Designing an antibody against a DUF4183 domain-containing protein

The surface this antibody covers is a patch of short strands and loops, mixing charged side chains with hydrophobic ones, on a DUF4183 domain-containing protein from Bacillales. Every structure and binding effect described here comes from computation rather than measurement.

Target sequence: MLSSPLLLAPTPPTSEIRIVPPRAVTIQEYYTESDGRKKIFTEKDGVAGYGEQKIVDPSEVSYTNLFINGVLQLRTHYEIQQGKLILNTVDAPLRGAPIILQMIKF

Starting antibody: VH: EVQLLESGGGLVQPGGSLRLSCAASGLDFFLNEMTWVRQAPGKGLEWVSGIGALGLNIYYADSVKGRFTISRDNSKNTLYLQMNSLRAEDTAVYYCAKTNDYGNAIAYWGQGTLVTVSS VL: DIQMTQSPSSLSASVGDRVTITCRSSQGVSNDLAWYQQKPEKAPQSLIYAASNLQSGVPSRFSGSGSGTDFTLTISNLQPEDFATYYCQQNDYDVDTFGGGTKVEIK

Here is the predicted structure of the unmutated complex.
């Protein structure tokens, strides 16, 4: 009584050429401006004429940048919820400062 | 270097209109608030109006509210002041000004343009 | 609107003197207080921001102090080029307000 071990031999690994195509990158930008008091910004606070002014669900975002008066903010200084940007700083940004949120998906 | 250059001043009758322009040069025009400050002959400084970097927040002194309109065109690096229903007390040198990054204090001043409201 | 009361309205001093100018706001403005210098027939120039910080290029003989409602500009060792009018300004609220000015004249 003999088992047939040869039929279960693993196939040898093949060398595959992997071609990784470039990923599509989408960038959604939200523009607003500080009044010197707000720390929570909604889609209604978006500047008209600068596109859609949507703040997307964080689950749909790979990466974010937040610029306040041209300065990149630490990730610990803000959070995003769908339709909301929330600043976790002690003080609100300077009155009149531009606030730009980039939401990048790849 | 930031430079601010006002234009559009002149003589106008009471009830008339003028539009002031301020041409800005320098890398930081897009950033920070801009303002108009005026000074009547022999008098002190009076803040007139301010506008945020993107034009979302606009503020006026009570003395000009409803008559003056501030605006900015960031594609042309230009600040405007539309002055309507001018009165004799609006006679002043009008300065264009830009705030710094550390607060809303003015860091840069133009040379001023004279507006005279007289019959 | 917040009122800014600046005193004195004028003073006379000699080169080398120490002069003190005060500015009081009708409401608290934290440290959001600026000082400007204006010479005759010239645009103003910035001296002090945030109550006590010297603008770039301003000589160290100028100093600012105070917070809340009471603020002081001090010029130690007054120089000939310091004879000018000085203005305070609050910038803590939506409408910024200047003080009435202090003219510093040679004695």
């Amino acid at each position: 009584m003999l088992s047939s071990p040869l039929l279960l031999a693993p196939t040898p690994p093949t060398s595959e050429i992997r071609i990784v195509p470039p990923r599509a990158v989408t960038i959604q930008e939200y523009y607003t401006e500080s009044d010197g008091r707000k720390k929570i910004f909604t889609e209604k606070d978006g500047v008209a004429g600068y596109g859609e002014q949507k703040i997307v669900d964080p689950s749909e975002v790979s990466y974010t940048n937040l610029f306040i008066n041209g300065v990149l903010q630490l990730r610990t200084h803000y959070e995003i919820q769908q339709g909301k940007l929330i600043l976790n700083t002690v003080d609100a940004p300077l009155r009149g400062a531009p606030i730009i949120l980039q939401m990048i998906k790849f | 270097e930031v430079q601010l250059l006002e234009s559009g001043g002149g003589l106008v009758q009471p009830g008339g209109s003028l539009r002031l322009s301020c041409a800005a040069s320098g890398l930081d025009f897009f950033l920070n608030e801009m303002t108009w400050v005026r000074q009547a002959p022999g008098k002190g400084l009076e803040w007139v109006s301010g506008i945020g970097a993107l034009g979302l927040n606009i503020y006026y002194a009570d003395s000009v509210k409803g008559r003056f309109t501030i605006s900015r065109d960031n594609s042309k690096n230009t600040l405007y002041l539309q002055m309507n229903s001018l009165r004799a007390e609006d006679t002043a040198v009008y300065y264009c000004a830009k705030t710094n990054d550390y607060g809303n204090a003015i860091a840069y001043w133009g040379q001023g343009t004279l507006v005279t409201v007289s019959s | 609107d917040i009122q800014m009361t600046q005193s004195p309205s004028s003073l006379s001093a000699s080169v080398g003197d120490r002069v003190t100018i005060t500015c009081r706001s009708s409401q608290g403005v934290s440290n959001d207080l600026a000082w400007y210098q204006q010479k005759p027939e010239k645009a103003p120039q910035s001296l002090i921001y945030a109550a006590s910080n010297l603008q770039s290029g301003v000589p160290s003989r100028f100093s600012g102090s105070g917070s809340g409602t009471d603020f002081t500009l001090t010029i130690s060792n007054l120089q000939p080029e310091d004879f000018a009018t000085y203005y305070c300004q609050q910038n803590d609220y939506d409408v910024d307000t200047f003080g009435g000015g202090t003219k510093v004249e040679i004695k």

Numbering runs sequentially along each chain, and antibody residues are marked VH or VL. At the start, the VH 53–57 loop hydrogen bonds to target E33, beside hydrophobic contacts with target V47 and P98. VH E33 and VL D96 form salt bridges with target R95, and VL D94 with target R37. Each variant is built on the running best and compared with it.

Problem: A variant changes A to G at VH position 53, L to P at VH 56 and D to Q at VL 94. Is it predicted to grip more tightly?

Solution: Seemingly not; its grip loosens greatly. No reliable pose emerges, so the new contacts are unknown. Glycine removes the methyl group beside target P98, proline lacks a backbone NH to offer target E33, and glutamine cannot form a salt bridge with target R37. Any of these could matter.

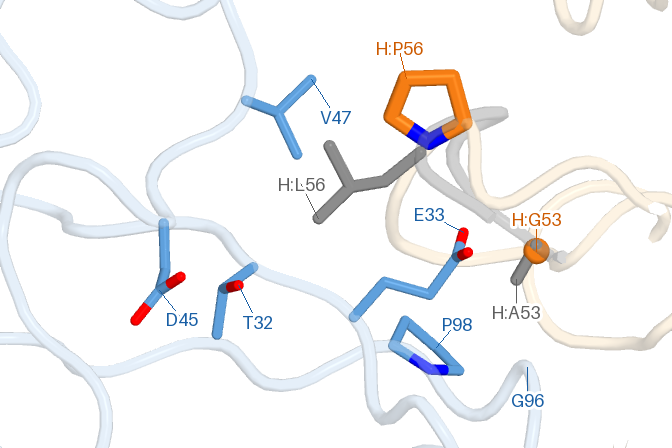
VH L56P and A53G are laid onto the earlier pose near target E33, V47 and P98, with old side chains gray, new ones orange and target residues blue. Dashes in these pictures mark polar contacts in a single prediction; the discussion ignores those that don't recur across predictions.

Problem: Evaluate N to Y at VH position 32, G to V at VH 55 and Y to V at VL 93: better, worse or equivalent?

Solution: A much worse binder, by prediction. The original residues hydrogen bond to target N69, E33 and R95, respectively. The variant cannot be placed with confidence, though valine may crowd the loop where glycine fits.

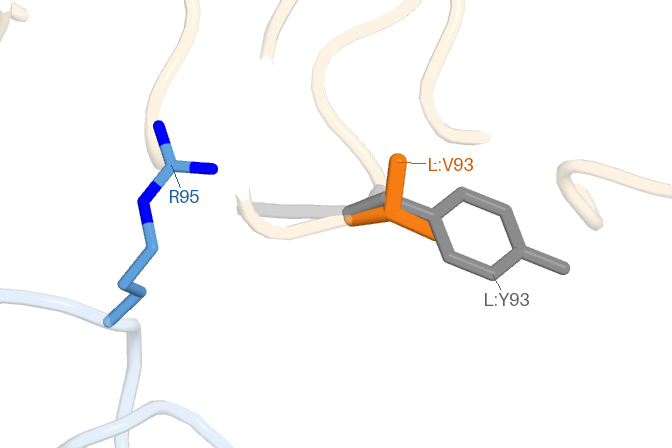
VL Y93V is laid onto the earlier pose beside target R95.

Problem: If we swap N to H at VH position 57 and D to S at VH 101, does the hold change?

Solution: Yes, the modelled hold improves. Like asparagine, histidine hydrogen bonds to target E33 through both backbone and side chain, and lies against target E33 and D35. VH 101 only grazes target N69 and L94 either way. The contacts show no clear gain, though shedding a negative charge may help. This becomes the running best.

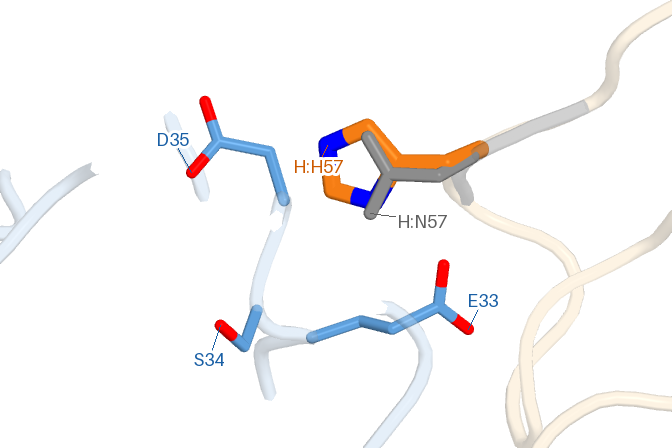
VH N57H is shown with target E33, S34 and D35.

Problem: Choose one label for L to F at VH position 54, N to T at VH 100 and V to T at VL 95: beneficial, detrimental or neutral.

Solution: Beneficial, as computed. Phenylalanine keeps leucine's contacts with target Y31, V47 and P98 and also reaches T32 and Y50, while VH L56 gains contact with target T32. Neither threonine touches the target steadily, so fuller coverage of this hydrophobic patch is the likeliest explanation. All three changes carry forward.

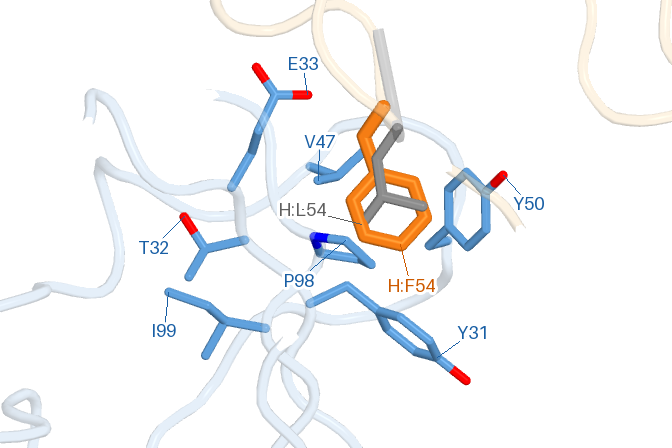
VH L54F is shown among target Y31, T32, V47, Y50 and P98.

Problem: If the binder carried N to Q at VH position 32 and Y to E at VH 102, would binding strengthen?

Solution: No, predicted binding stays about the same. VH 32 only brushes target N69 before and after, and VH 102 loses a faint contact with it. Little seems to be at stake, and the running best stands.

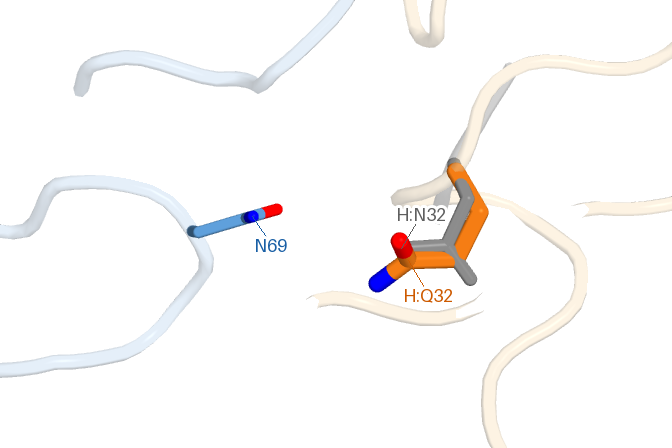
VH N32Q is shown beside target N69.

Problem: Does a variant with F to Y at VH position 30, H to L at VH 57 and D to L at VL 94 hold on more tightly?

Solution: Seemingly not; its predicted grip is far looser. The leucines give up a side-chain hydrogen bond to target E33 and the salt bridge to target R37, while VH 30 loses its contact with target G70. Hydrophobic side chains probably suit these charged partners poorly.

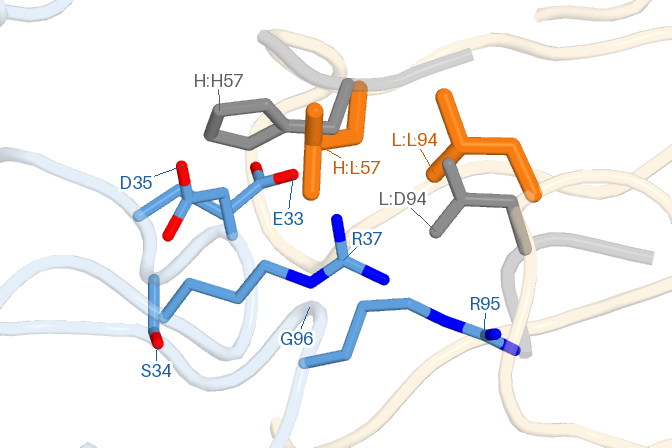
VH H57L and VL D94L are shown with target E33, D35, R37 and R95.

Problem: Evaluate F to K at VH position 29, E to L at VH 33 and L to R at VL 54: better, worse or equivalent?

Solution: Roughly equivalent in the model. VH 33 trades its salt bridge with target R95 for contact with target G96, and VH N104 loses a hydrogen bond to the R95 backbone. The other changed positions make no steady target contact. That salt bridge seems dispensable, but the variant is not kept.

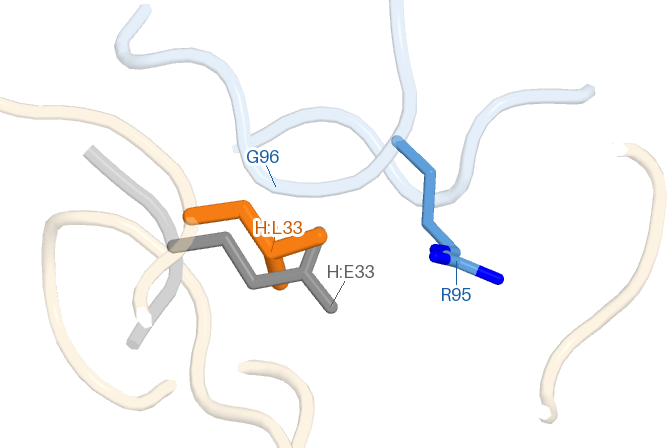
VH E33L is shown beside target R95 and G96.

Problem: If we swap F to T at VH position 54 and H to Y at VH 57, does the binder hold on differently?

Solution: Yes, it is expected to lose hold. Threonine adds a hydrogen bond to target E33 but no longer reaches target T32 or Y50. Tyrosine lies along target E33, S34 and D35 without histidine's side-chain hydrogen bond. The new bond apparently cannot make up for these losses.

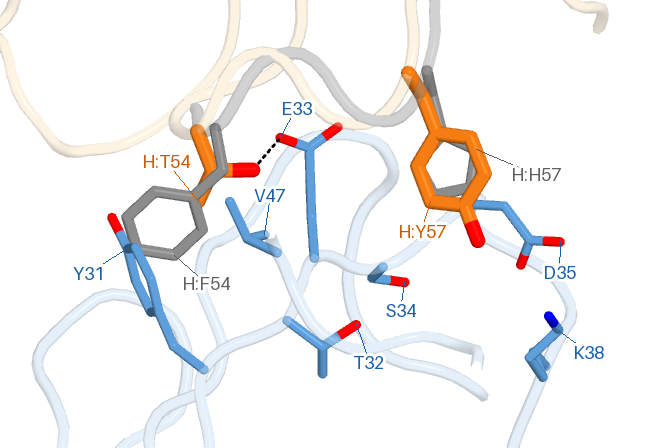
VH F54T and H57Y are shown with target Y31, T32, E33, D35 and V47.

Problem: Label H to R at VH position 57, T to V at VH 100 and G to M at VH 103 as beneficial, detrimental or neutral.

Solution: Strongly detrimental, by prediction. Arginine might seem a natural partner for target E33 and D35, but no trustworthy pose results. Its length may fit poorly, or methionine may crowd the spot where glycine skims target L94.

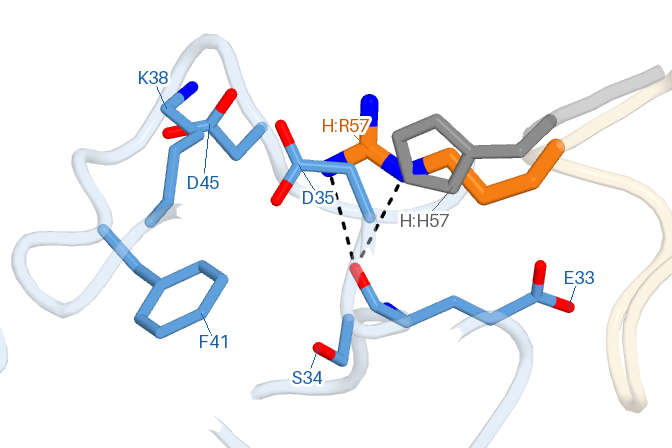
VH H57R is shown near target E33, S34 and D35.

Problem: Would F to L at VH position 54 and G to K at VH 55 strengthen binding?

Solution: No, computed binding weakens sharply. Leucine surrenders target T32 and Y50, and VH L56 also loses target T32. Lysine keeps the backbone hydrogen bond to target E33 but adds no contact, and may strain a loop that suits glycine.

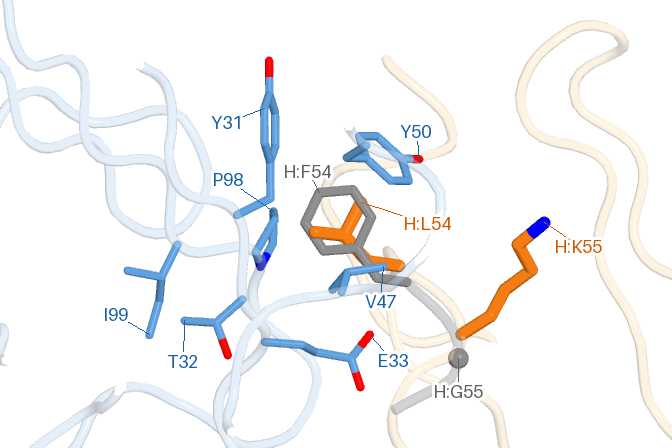
VH F54L and G55K are shown with target Y31, T32, E33, V47 and Y50.

Problem: Does a variant with E to L at VH position 33, I to Y at VH 106 and D to M at VL 32 grip more tightly?

Solution: Seemingly yes, going by the prediction. Leucine again exchanges the target R95 salt bridge for contact with G96. Methionine rests against target L94, where aspartate had no steady contact, and tyrosine grazes target R95. VH N104 lets go of target R95, but VL D94 gains a backbone hydrogen bond to it, and VH N32 bonds to target N69. Since the same leucine appeared in a neutral variant, the new hydrophobic contact from methionine is a plausible contributor. This is the new running best.

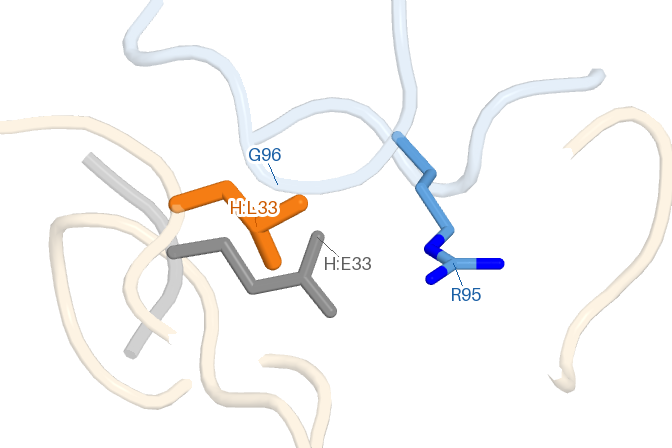
VH E33L is shown with target R95 and G96.

Problem: Evaluate L to V at VH position 31, G to Y at VH 55 and N to K at VH 104: better, worse or equivalent?

Solution: A far worse predicted binder. Valine makes only glancing contacts around target P98, and lysine settles against target L94 while VL M32 loses it, perhaps displaced. Tyrosine keeps the backbone bond to target E33, but its bulk may distort the loop.

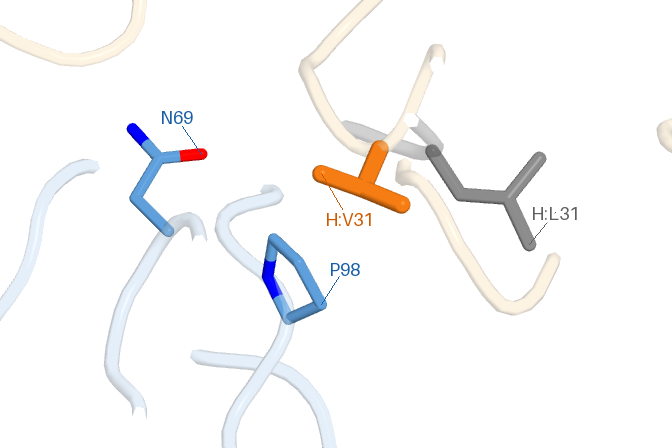
VH L31V is shown near target N69 and P98.

Problem: If we swap N to V at VH position 32, G to A at VH 55 and S to R at VH 101, does the hold differ?

Solution: Yes, the modelled hold weakens. Valine cannot make asparagine's hydrogen bond to target N69, and arginine loses serine's side-chain bond to the N69 backbone. Alanine keeps the backbone bond to target E33, so the lost polar contacts may explain the drop, along with the missing glycine.

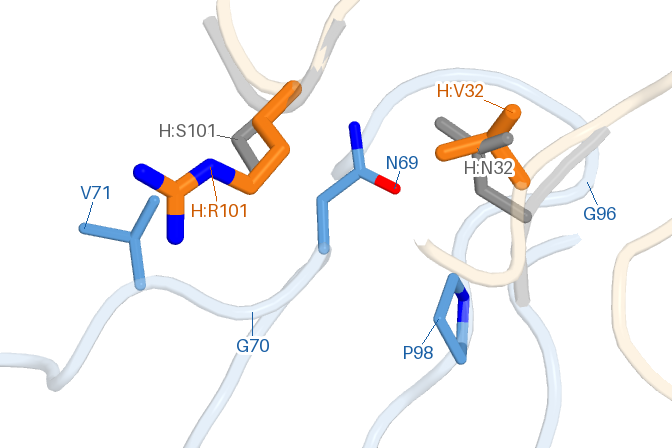
VH S101R and N32V are shown near target N69, G70 and V71.

Problem: Choose beneficial, detrimental or neutral for F to H at VH position 30, L to F at VH 31 and Y to L at VH 59.

Solution: Very detrimental, as computed. Histidine loses phenylalanine's contact with target N69. VH 31 still just brushes target P98, and VH 59 still lies against target R95. These modest shifts do not fully explain so large a drop.

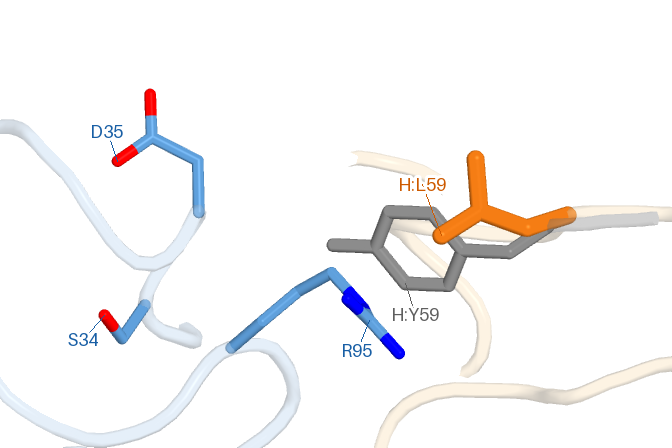
VH Y59L is shown with target S34, D35 and R95.

Problem: If the binder carried L to K at VH position 56, T to V at VL 95 and D to E at VL 96, would it bind more strongly?

Solution: No, expected binding is about the same. Lysine trades contact with target V47 for a hydrogen bond to the target D45 backbone. Glutamate preserves the salt bridge to target R95, and valine loses only a faint touch there. The exchanges seem to balance, and the running best stays.

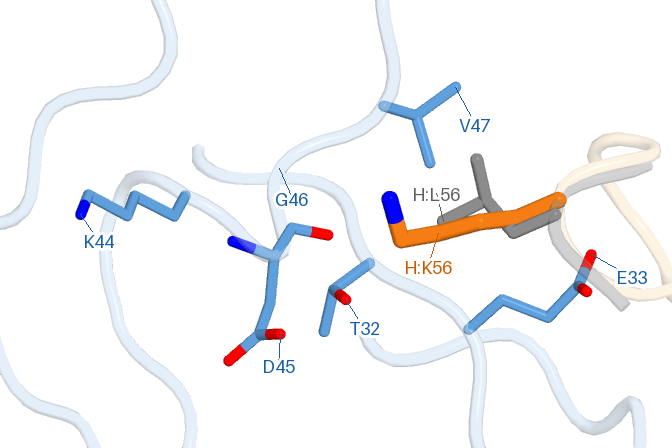
VH L56K is shown near target E33, D45 and V47.

The best design overall carries L33, F54, H57, T100, S101 and Y106 in VH, and M32 and T95 in VL. It is predicted to bind far better than the start, with a confidently modelled interface.

Final antibody: VH: EVQLLESGGGLVQPGGSLRLSCAASGLDFFLNLMTWVRQAPGKGLEWVSGIGAFGLHIYYADSVKGRFTISRDNSKNTLYLQMNSLRAEDTAVYYCAKTTSYGNAYAYWGQGTLVTVSS VL: DIQMTQSPSSLSASVGDRVTITCRSSQGVSNMLAWYQQKPEKAPQSLIYAASNLQSGVPSRFSGSGSGTDFTLTISNLQPEDFATYYCQQNDYDTDTFGGGTKVEIK

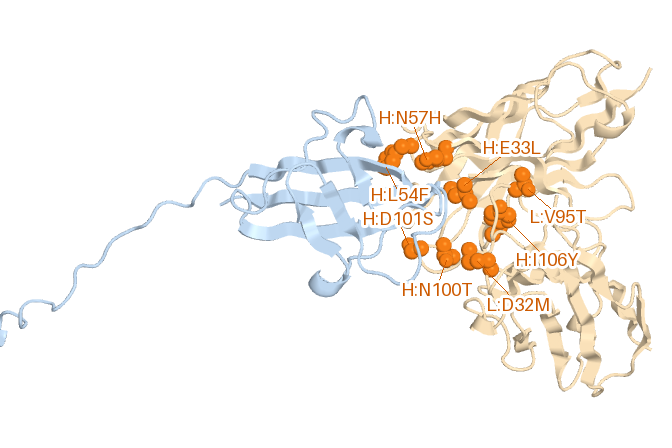
The final complex shows the target in pale blue, the binder in pale orange and side chains that differ from the start as orange spheres.

Because changes came in groups, each position's role remains an inference. The predictions favor a VH 53–57 loop whose backbone surrounds target E33, with glycine at 55, hydrogen-bonding histidine at 57, and phenylalanine at 54 covering target Y31, V47, Y50 and P98. They favor small polar side chains at VH 32 and 101 for target N69, and hydrophobic ones at VH 33 and VL 32 for target G96 and L94. Acidic residues at VL 94 and 96 suit target R37 and R95, and the aromatics at VH 30 and 59 seem worth keeping. They argue against replacing VH G55, shrinking VH F54, putting leucine, tyrosine or arginine at VH 57, or removing the charge at VL 94.